# A nanobody against the regulatory protein Spx

A cysteine, the first of a closely spaced pair, lay in a loop near the N-terminus of the target, the regulatory protein Spx from Rhodobacterales. The surface around it was largely polar, with threonines, arginines and aspartates spread over loops and helices.

Target sequence: MKLYGLKTCDTCRKALTNLKNLGFDVEFVDIRADPLPQADLERFAEAFGDDLLNRRSTTWRGLSEDQRQMPPVQLVATYPAVMKRPVIERGDQLYLGWSSQVQARIT

Starting nanobody: QLQLVESGGGLVQAGGSMRLSCAASGSISGYYFGWHRQAPGKQRELVAAIADTITVYDDSVKGRFTISRDNTKNTVYLQMNSLKVEDTAVYYCARLNGDYEDPLYWGQGTQVTVSS

Predicted starting complex, target first:
Amino acid sequence: MKLYGLKTCDTCRKALTNLKNLGFDVEFVDIRADPLPQADLERFAEAFGDDLLNRRSTTWRGLSEDQRQMPPVQLVATYPAVMKRPVIERGDQLYLGWSSQVQARIT
Amino acid sequence: QLQLVESGGGLVQAGGSMRLSCAASGSISGYYFGWHRQAPGKQRELVAAIADTITVYDDSVKGRFTISRDNTKNTVYLQMNSLKVEDTAVYYCARLNGDYEDPLYWGQGTQVTVSS
Repeated sequence: MKLYGLKTCDTCRKALTNLKNLGFDVEFVDIRADPLPQADLERFAEAFGDDLLNRRSTTWRGLSEDQRQMPPVQLVATYPAVMKRPVIERGDQLYLGWSSQVQARIT
Repeated sequence: QLQLVESGGGLVQAGGSMRLSCAASGSISGYYFGWHRQAPGKQRELVAAIADTITVYDDSVKGRFTISRDNTKNTVYLQMNSLKVEDTAVYYCARLNGDYEDPLYWGQGTQVTVSS
């Protein structure tokens, strides 16, 4: 199981702790420290579409109009904090966020 | 558990200035922070936010308010200039959660009252 996020994201830290306490072998991937390959970003963008981007994020709100017009894969590669997180990979399945619905589907 | 404690609020005359401080119980390096305010009978709203190199302001305070941080003191600041009666609210500091969910960590709030 892989959890993609930021070390400083409270939801990511909460999700990681909960999954480990449930006995999952979880690898945390810090997408700021270890930028995702384009193939992985494309895979996430295909799975989640427009939902991958958090347009209400502080980082997004600080971007210029020209920067916001960048393709989603390029946006996340350049500004990792605009990606909604965590992204959780279990086998072939991808999950976005840590809502009660996501928690019920993973566990 | 992270604690956030606001200070510096009080009564100020319109046109005056005030500086709010938010002291964190742990390191703030790499985290994002926001100042929110809640006027009587209104919803709590973001006033200013600070990320690594990006600051964002609500249009109503742009040019008058400045958010800043001191990572060595684990403190976030809000400098408020040219205060208006409409700025009267309880001001809250929060550690932002990458904007996906509501912040998990809020301060207790500090009252700012602007008199005419």

All structures and binding outcomes described here were computed, not measured. A script chose the edits, and each mutant was built from and compared with the baseline, the best design up to that point. Numbering runs sequentially along each chain rather than by an antibody scheme, and residues belong to the nanobody unless assigned to the target.

## G98->R/E101->A

The mutant G98->R/E101->A was a poorer predicted binder than the starting design, which remained the baseline. The edits made CDR3 more positive, but neither design could be placed reliably on the target, so no contact explained the difference.

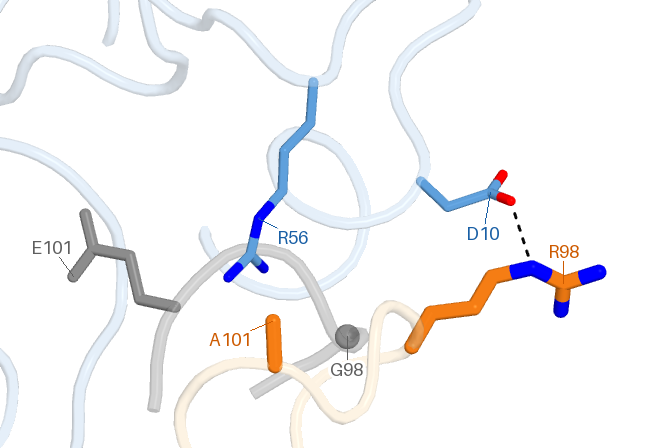
The G98->R/E101->A edits near target D10 and R56, with old side chains in gray, new ones in orange and target residues in blue. In every panel, a dashed line is a polar contact in that particular model; the text follows the consensus of the predictions, so the two can differ.

## Y32->A/L96->F

With Y32->A in CDR1 and L96->F in CDR3, the nanobody was predicted to bind more tightly and became the baseline. It now took up a defined pose, in which F96 grazed target D10 and T58 and A32 had no lasting partner. Removing the bulky tyrosine may have made room for the target, although neither edit was tested alone.

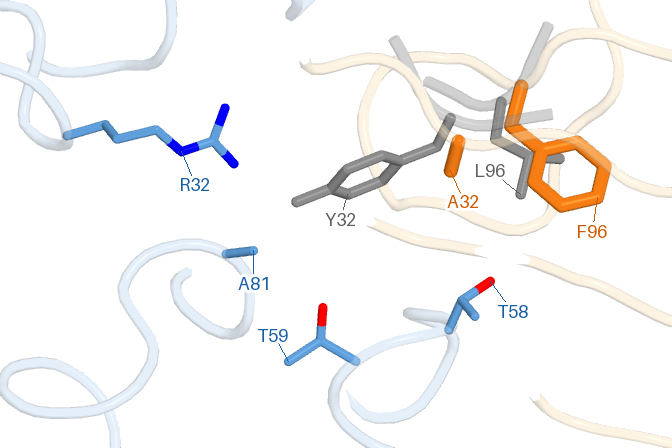
The Y32->A/L96->F edits with target R32, T58, T59 and A81.

## D99->S

The CDR3 edit D99->S underperformed in silico and was dropped. D99 had rested against target S57 and hydrogen-bonded to target T58 and T59, at the start of a helix, where exposed backbone amides suit a carboxylate. S99 made only a backbone hydrogen bond to target N54, and Y100 lost its hold on target N54 and R85. Leaving the helix without this aspartate was a likely cost, even though E101 gained a bond to the backbone there.

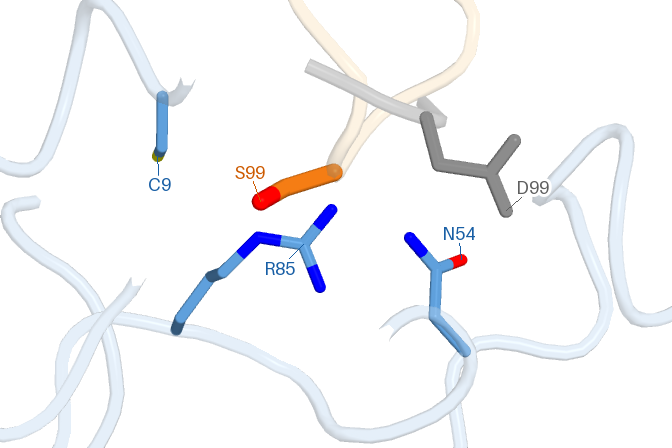
The D99->S edit with target C9, N54 and R85.

## S29->T

S29->T in CDR1 left predicted binding essentially unchanged, and serine was retained. Either residue only brushed target T8, so the added methyl group apparently had little to engage.

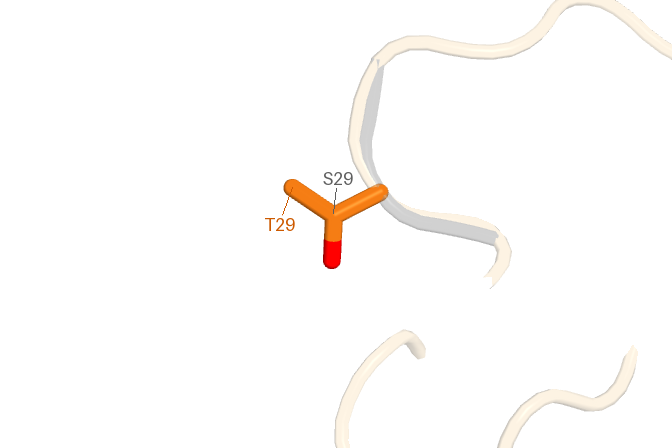
The S29->T edit, with no target residue near enough to be drawn.

## G30->E/Y100->D

G30->E/Y100->D was predicted to stabilize the complex, and both edits were carried forward. In CDR1, G30 had hydrogen-bonded through its backbone to target T8, whereas E30 formed a salt bridge with target K7, despite lying near the like-charged target D30. In CDR3, Y100 had leaned on target N54 and R85; D100 hydrogen-bonded to the former and paired its charge with the latter.

Matching these basic residues plausibly outweighed the losses elsewhere, which included a salt bridge between R95 and target D10.

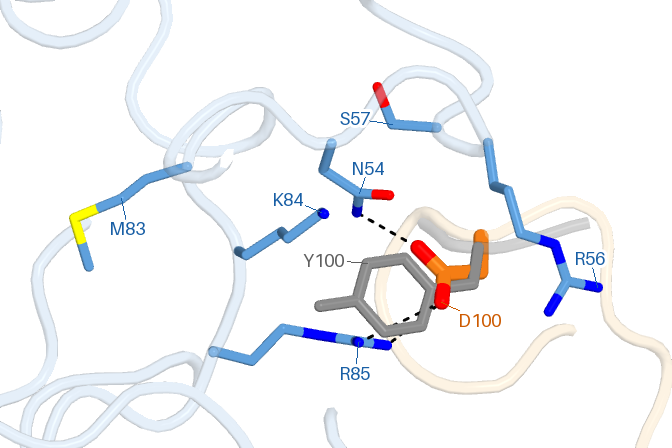
The Y100->D edit with target N54, R56, S57 and R85.

## G98->D/L104->Y

The CDR3 mutant G98->D/L104->Y was predicted to bind more weakly and was set aside. G98 had shared a backbone hydrogen bond with target T8. D98 instead bonded to the backbone of target D10 and T11, but brought its charge close to that aspartate. Y104 lost the contact that L104 had made with target D10, and D99 gave up contacts with target S57 and T58. Repulsion, lost packing or a shifted loop could each have contributed.

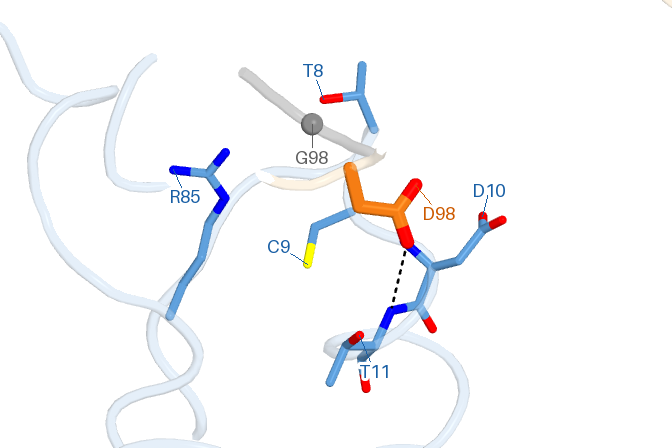
The G98->D edit with target T8, C9, D10, T11 and R85.

## S29->A/D99->S

S29->A/D99->S outperformed the baseline in silico and replaced it. Position 29 had no persistent contact before or after. S99 surrendered the aspartate's hydrogen bonds to target T58 and T59, but the backbone of D100 now bonded to target T58. The backbone of G98 also reached target R85, and D52 paired with target R32.

D99->S had been unfavorable on its own while position 100 was tyrosine. The neighboring D100 may have made D99 dispensable, although a contribution from A29 could not be excluded.

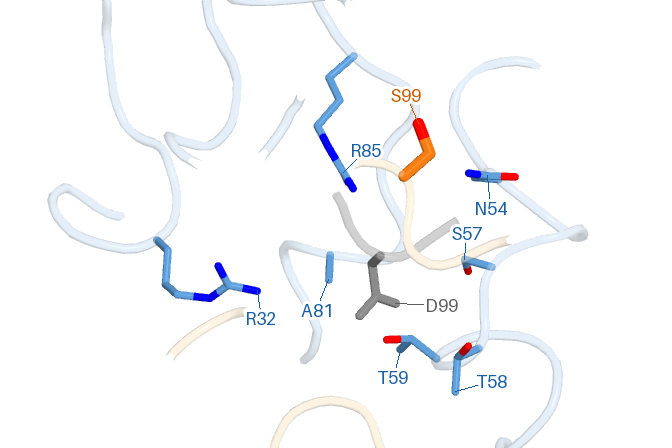
The D99->S edit with target N54, S57, T58, T59 and R85.

## D102->E

D102->E in CDR3 gave a better predicted binder and was kept. D102 had formed a salt bridge with target R56, while the longer E102 found no regular partner on the target. The contacts did not account for the gain.

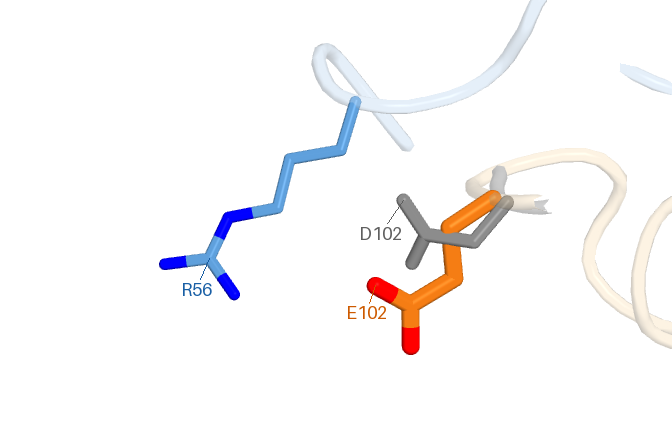
The D102->E edit with target R56.

## A32->L/I50->S

A32->L/I50->S was predicted to destabilize the complex severely and was discarded. A32 in CDR1 and I50 in CDR2 had both lightly touched target T58. L32 pressed against it, whereas S50 lost touch. A51 also came away from that threonine, and D52 lost its salt bridge to target R32. The leucine may have been too large for the space, or the serine too small to support CDR2.

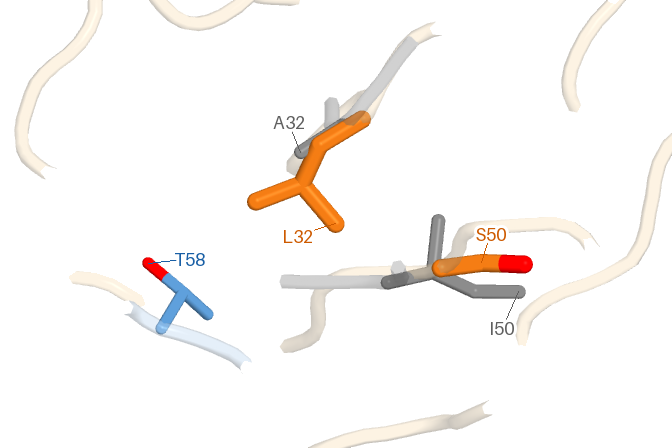
The A32->L/I50->S edits with target T58.

## Y31->P/E101->K

The mutant Y31->P/E101->K was a far poorer predicted binder, and the baseline stood. Y31 in CDR1 had lain against target T8, and E101 had engaged target N54, R56 and R61, but the mutant had no dependable binding geometry. Proline could have distorted CDR1, and lysine would have brought a positive charge toward the target's arginines.

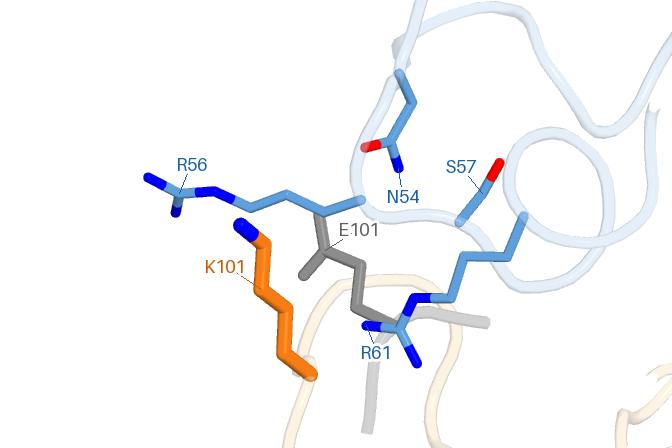
The E101->K edit with target N54, R56, S57 and R61.

## E101->Q

E101->Q alone was predicted to bind more weakly and was not adopted. Glutamine preserved the hydrogen bond to target N54, the packing against target N54 and R56, and the backbone bond to target R61. Because shape and contacts survived, the loss pointed to the negative charge itself as useful beside these arginines.

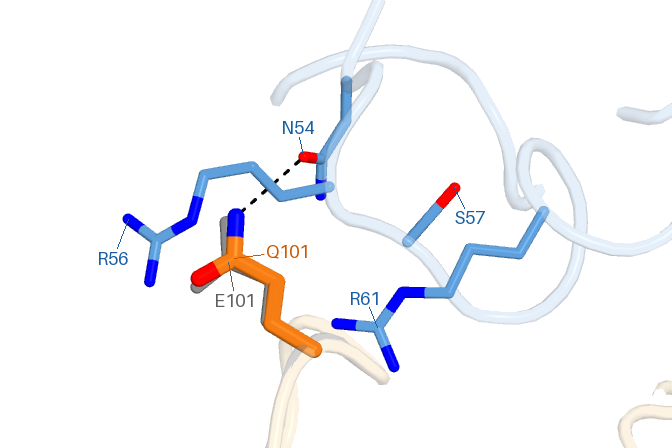
The E101->Q edit with target N54, R56, S57 and R61.

## I50->L/D100->E

I50->L/D100->E performed about as well as the baseline in silico and was not carried forward. L50 lost the isoleucine's faint contact with target T58. E100 kept the backbone bonds to that residue but exchanged the salt bridge with target R85 for hydrogen bonds to target T59 and packing against target S57 and T58. D52 also parted from target R32. Gains and losses seemed to cancel.

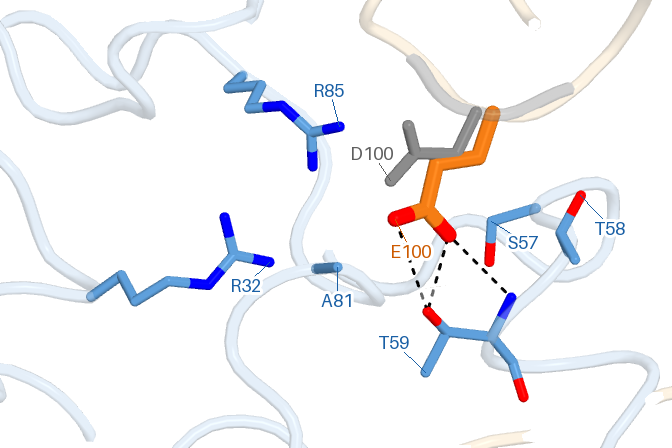
The D100->E edit with target S57, T58, T59 and R85.

## Y31->G/E101->D

Y31->G/E101->D was predicted to bind much more weakly and was rejected. No credible pose emerged to replace the contacts of Y31 with target T8 and of E101 with target N54, R56 and R61. Charge was conserved, so the missing ring, a more flexible CDR1 or the shorter reach of aspartate were possible causes.

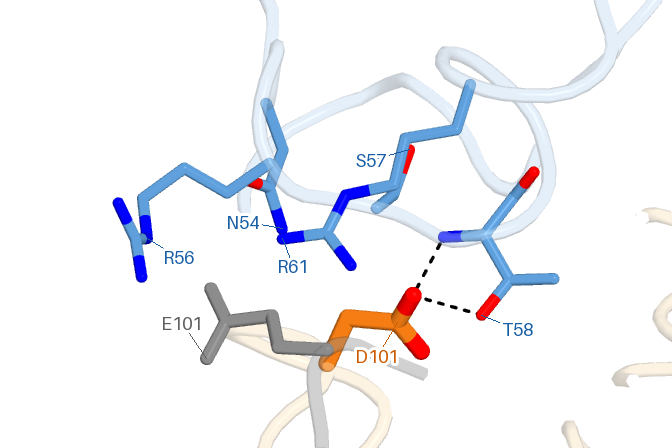
The E101->D edit with target N54, R56, S57, T58 and R61.

## E30->D/G98->I

The pair E30->D/G98->I underperformed badly in silico, leaving the baseline in place. E30 had by now formed a salt bridge with target R32, and the backbone of G98 had bonded to target R85. The mutant's position on the target was uncertain. The shorter acid may have fallen short of its partner, or the branched isoleucine may have prevented a loop shape open to glycine.

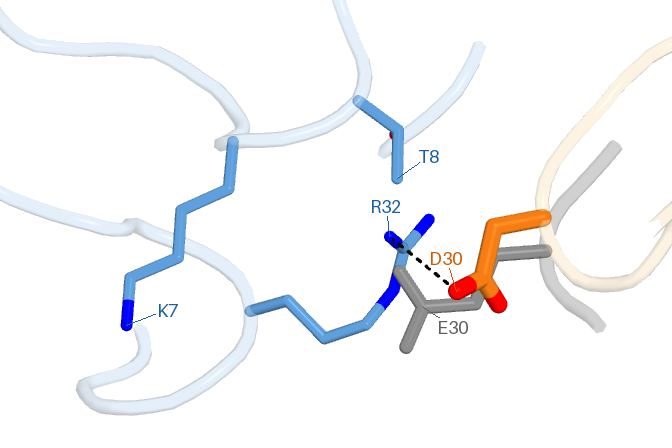
The E30->D edit with target K7, T8 and R32.

## A32->V/F96->Y

A32->V/F96->Y was predicted to bind more tightly and became the baseline. V32 sat firmly against target T58, which alanine had only skimmed, while Y96 remained as marginal to target T58 and R61 as F96 had been. Valine may have filled the space without the crowding suspected for leucine and tyrosine, though its effect was not isolated. The salt bridge from D52 to target R32 disappeared, suggesting that it was not essential.

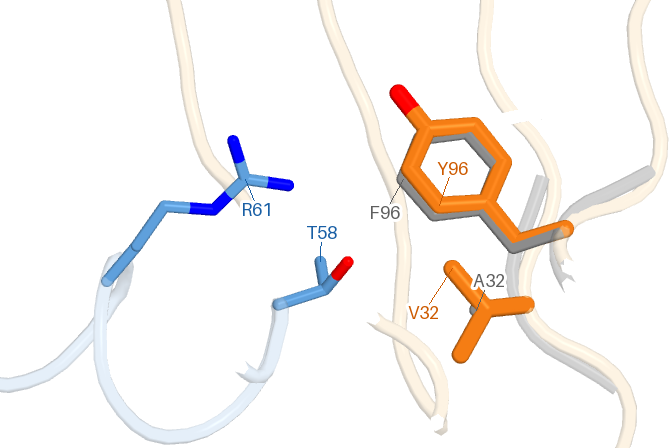
The A32->V/F96->Y edits with target T58 and R61.

## T55->V

The CDR2 edit T55->V made no appreciable difference to predicted binding, so threonine stayed. The similarly shaped side chains both made only glancing contact with target G62, and the hydroxyl group appeared to matter little.

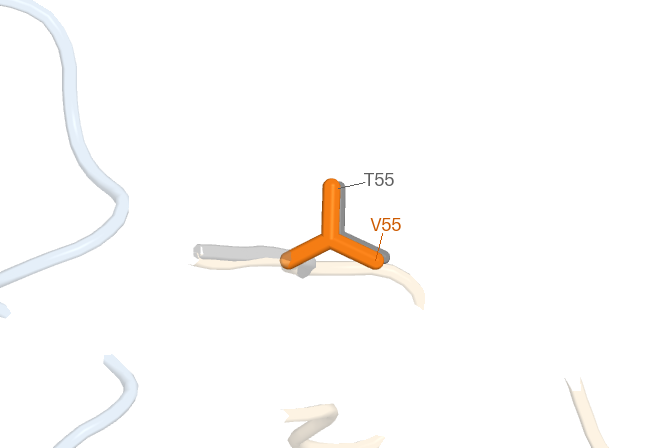
The T55->V edit, with no target residue close enough to appear.

## E101->D/L104->I

E101->D/L104->I yielded a far poorer predicted binder and was dropped. Position 104 stayed at the fringe of target D10. E101 had held a hydrogen bond to target N54 and a salt bridge to target R56, but D101 turned to target S57 and T58. D100 meanwhile lost its bonds to target T58 and R85. The shorter acid may have pulled CDR3 out of register, although I104 could also have altered the loop.

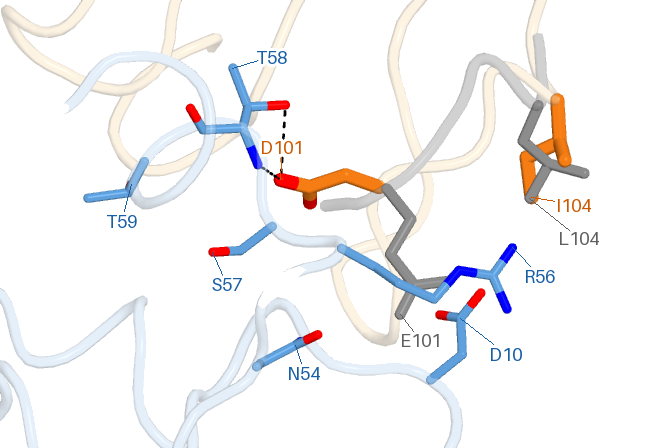
The E101->D/L104->I edits with target D10, N54, R56, S57 and T58.

## Y31->F/E101->K

Y31->F/E101->K was predicted to destabilize the complex strongly and was not kept. F31 lay against target T8 just as tyrosine had. K101 still touched target R56, but like charges now met in place of a salt bridge, and the bonds to target N54 and R61 were gone. Charge reversal was the likelier cause, in keeping with E101->Q, although the loss of the tyrosine hydroxyl was not tested separately.

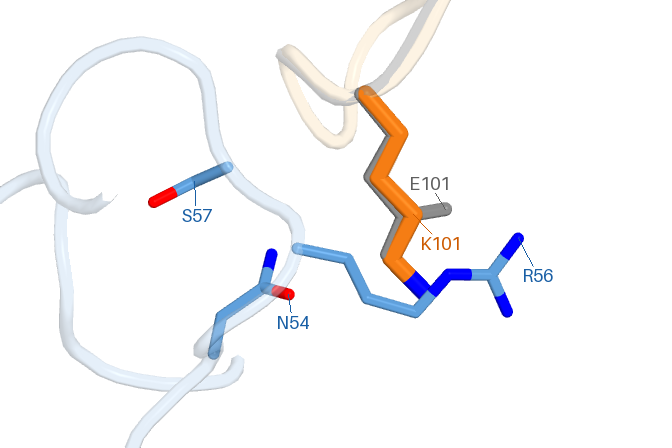
The E101->K edit with target N54, R56 and S57.

## The resulting design

The best design overall was the mutant produced by A32->V/F96->Y. It differed from the start by S29->A/G30->E/Y32->V/L96->Y/D99->S/Y100->D/D102->E and was a far better predicted binder, with a confidently modelled interface.

Final nanobody: QLQLVESGGGLVQAGGSMRLSCAASGSIAEYVFGWHRQAPGKQRELVAAIADTITVYDDSVKGRFTISRDNTKNTVYLQMNSLKVEDTAVYYCARYNGSDEEPLYWGQGTQVTVSS

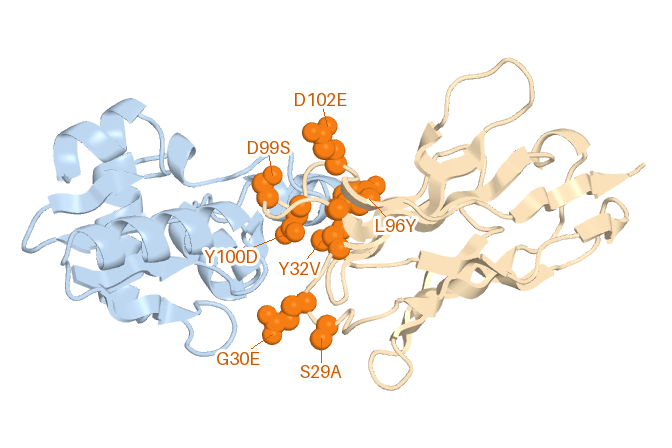
The whole final complex, with the target in pale blue, the nanobody in pale orange and the side chains that differ from the start as orange spheres.

## What the target wanted from a binder

The predictions favored acidic side chains facing the target's basic residues: E30 at target K7 and R32, D100 at target R85, and E101 at target R56. The evidence was clearest for glutamate at 101, since every mutant that replaced it fared worse, even with glutamine alone. Position 100 seemed more tolerant, accepting glutamate alongside I50->L. Backbone hydrogen bonds from G98, S99, D100 and E101 tied the loop to target R85, N54, T58 and R61, respectively. Serine at 99 was favored only in a design that also had D100 and A29, and glutamate was preferred at 102 for no evident reason.

Modest hydrophobic contacts completed the modelled interface. V32 and A51 met target T58, Y31 met target T8, I54 lay against target T59, G62 and Y79, and V56 rested on target R61. Conservative edits at the peripheral positions 29 and 55 changed little when made alone.

The predictions disfavored a neutral, positive or shortened side chain at 101. On the less certain evidence of paired edits, they also argued against replacing G98, shortening E30, removing the ring at 31, or combining a bulky residue at 32 with a small polar one at 50.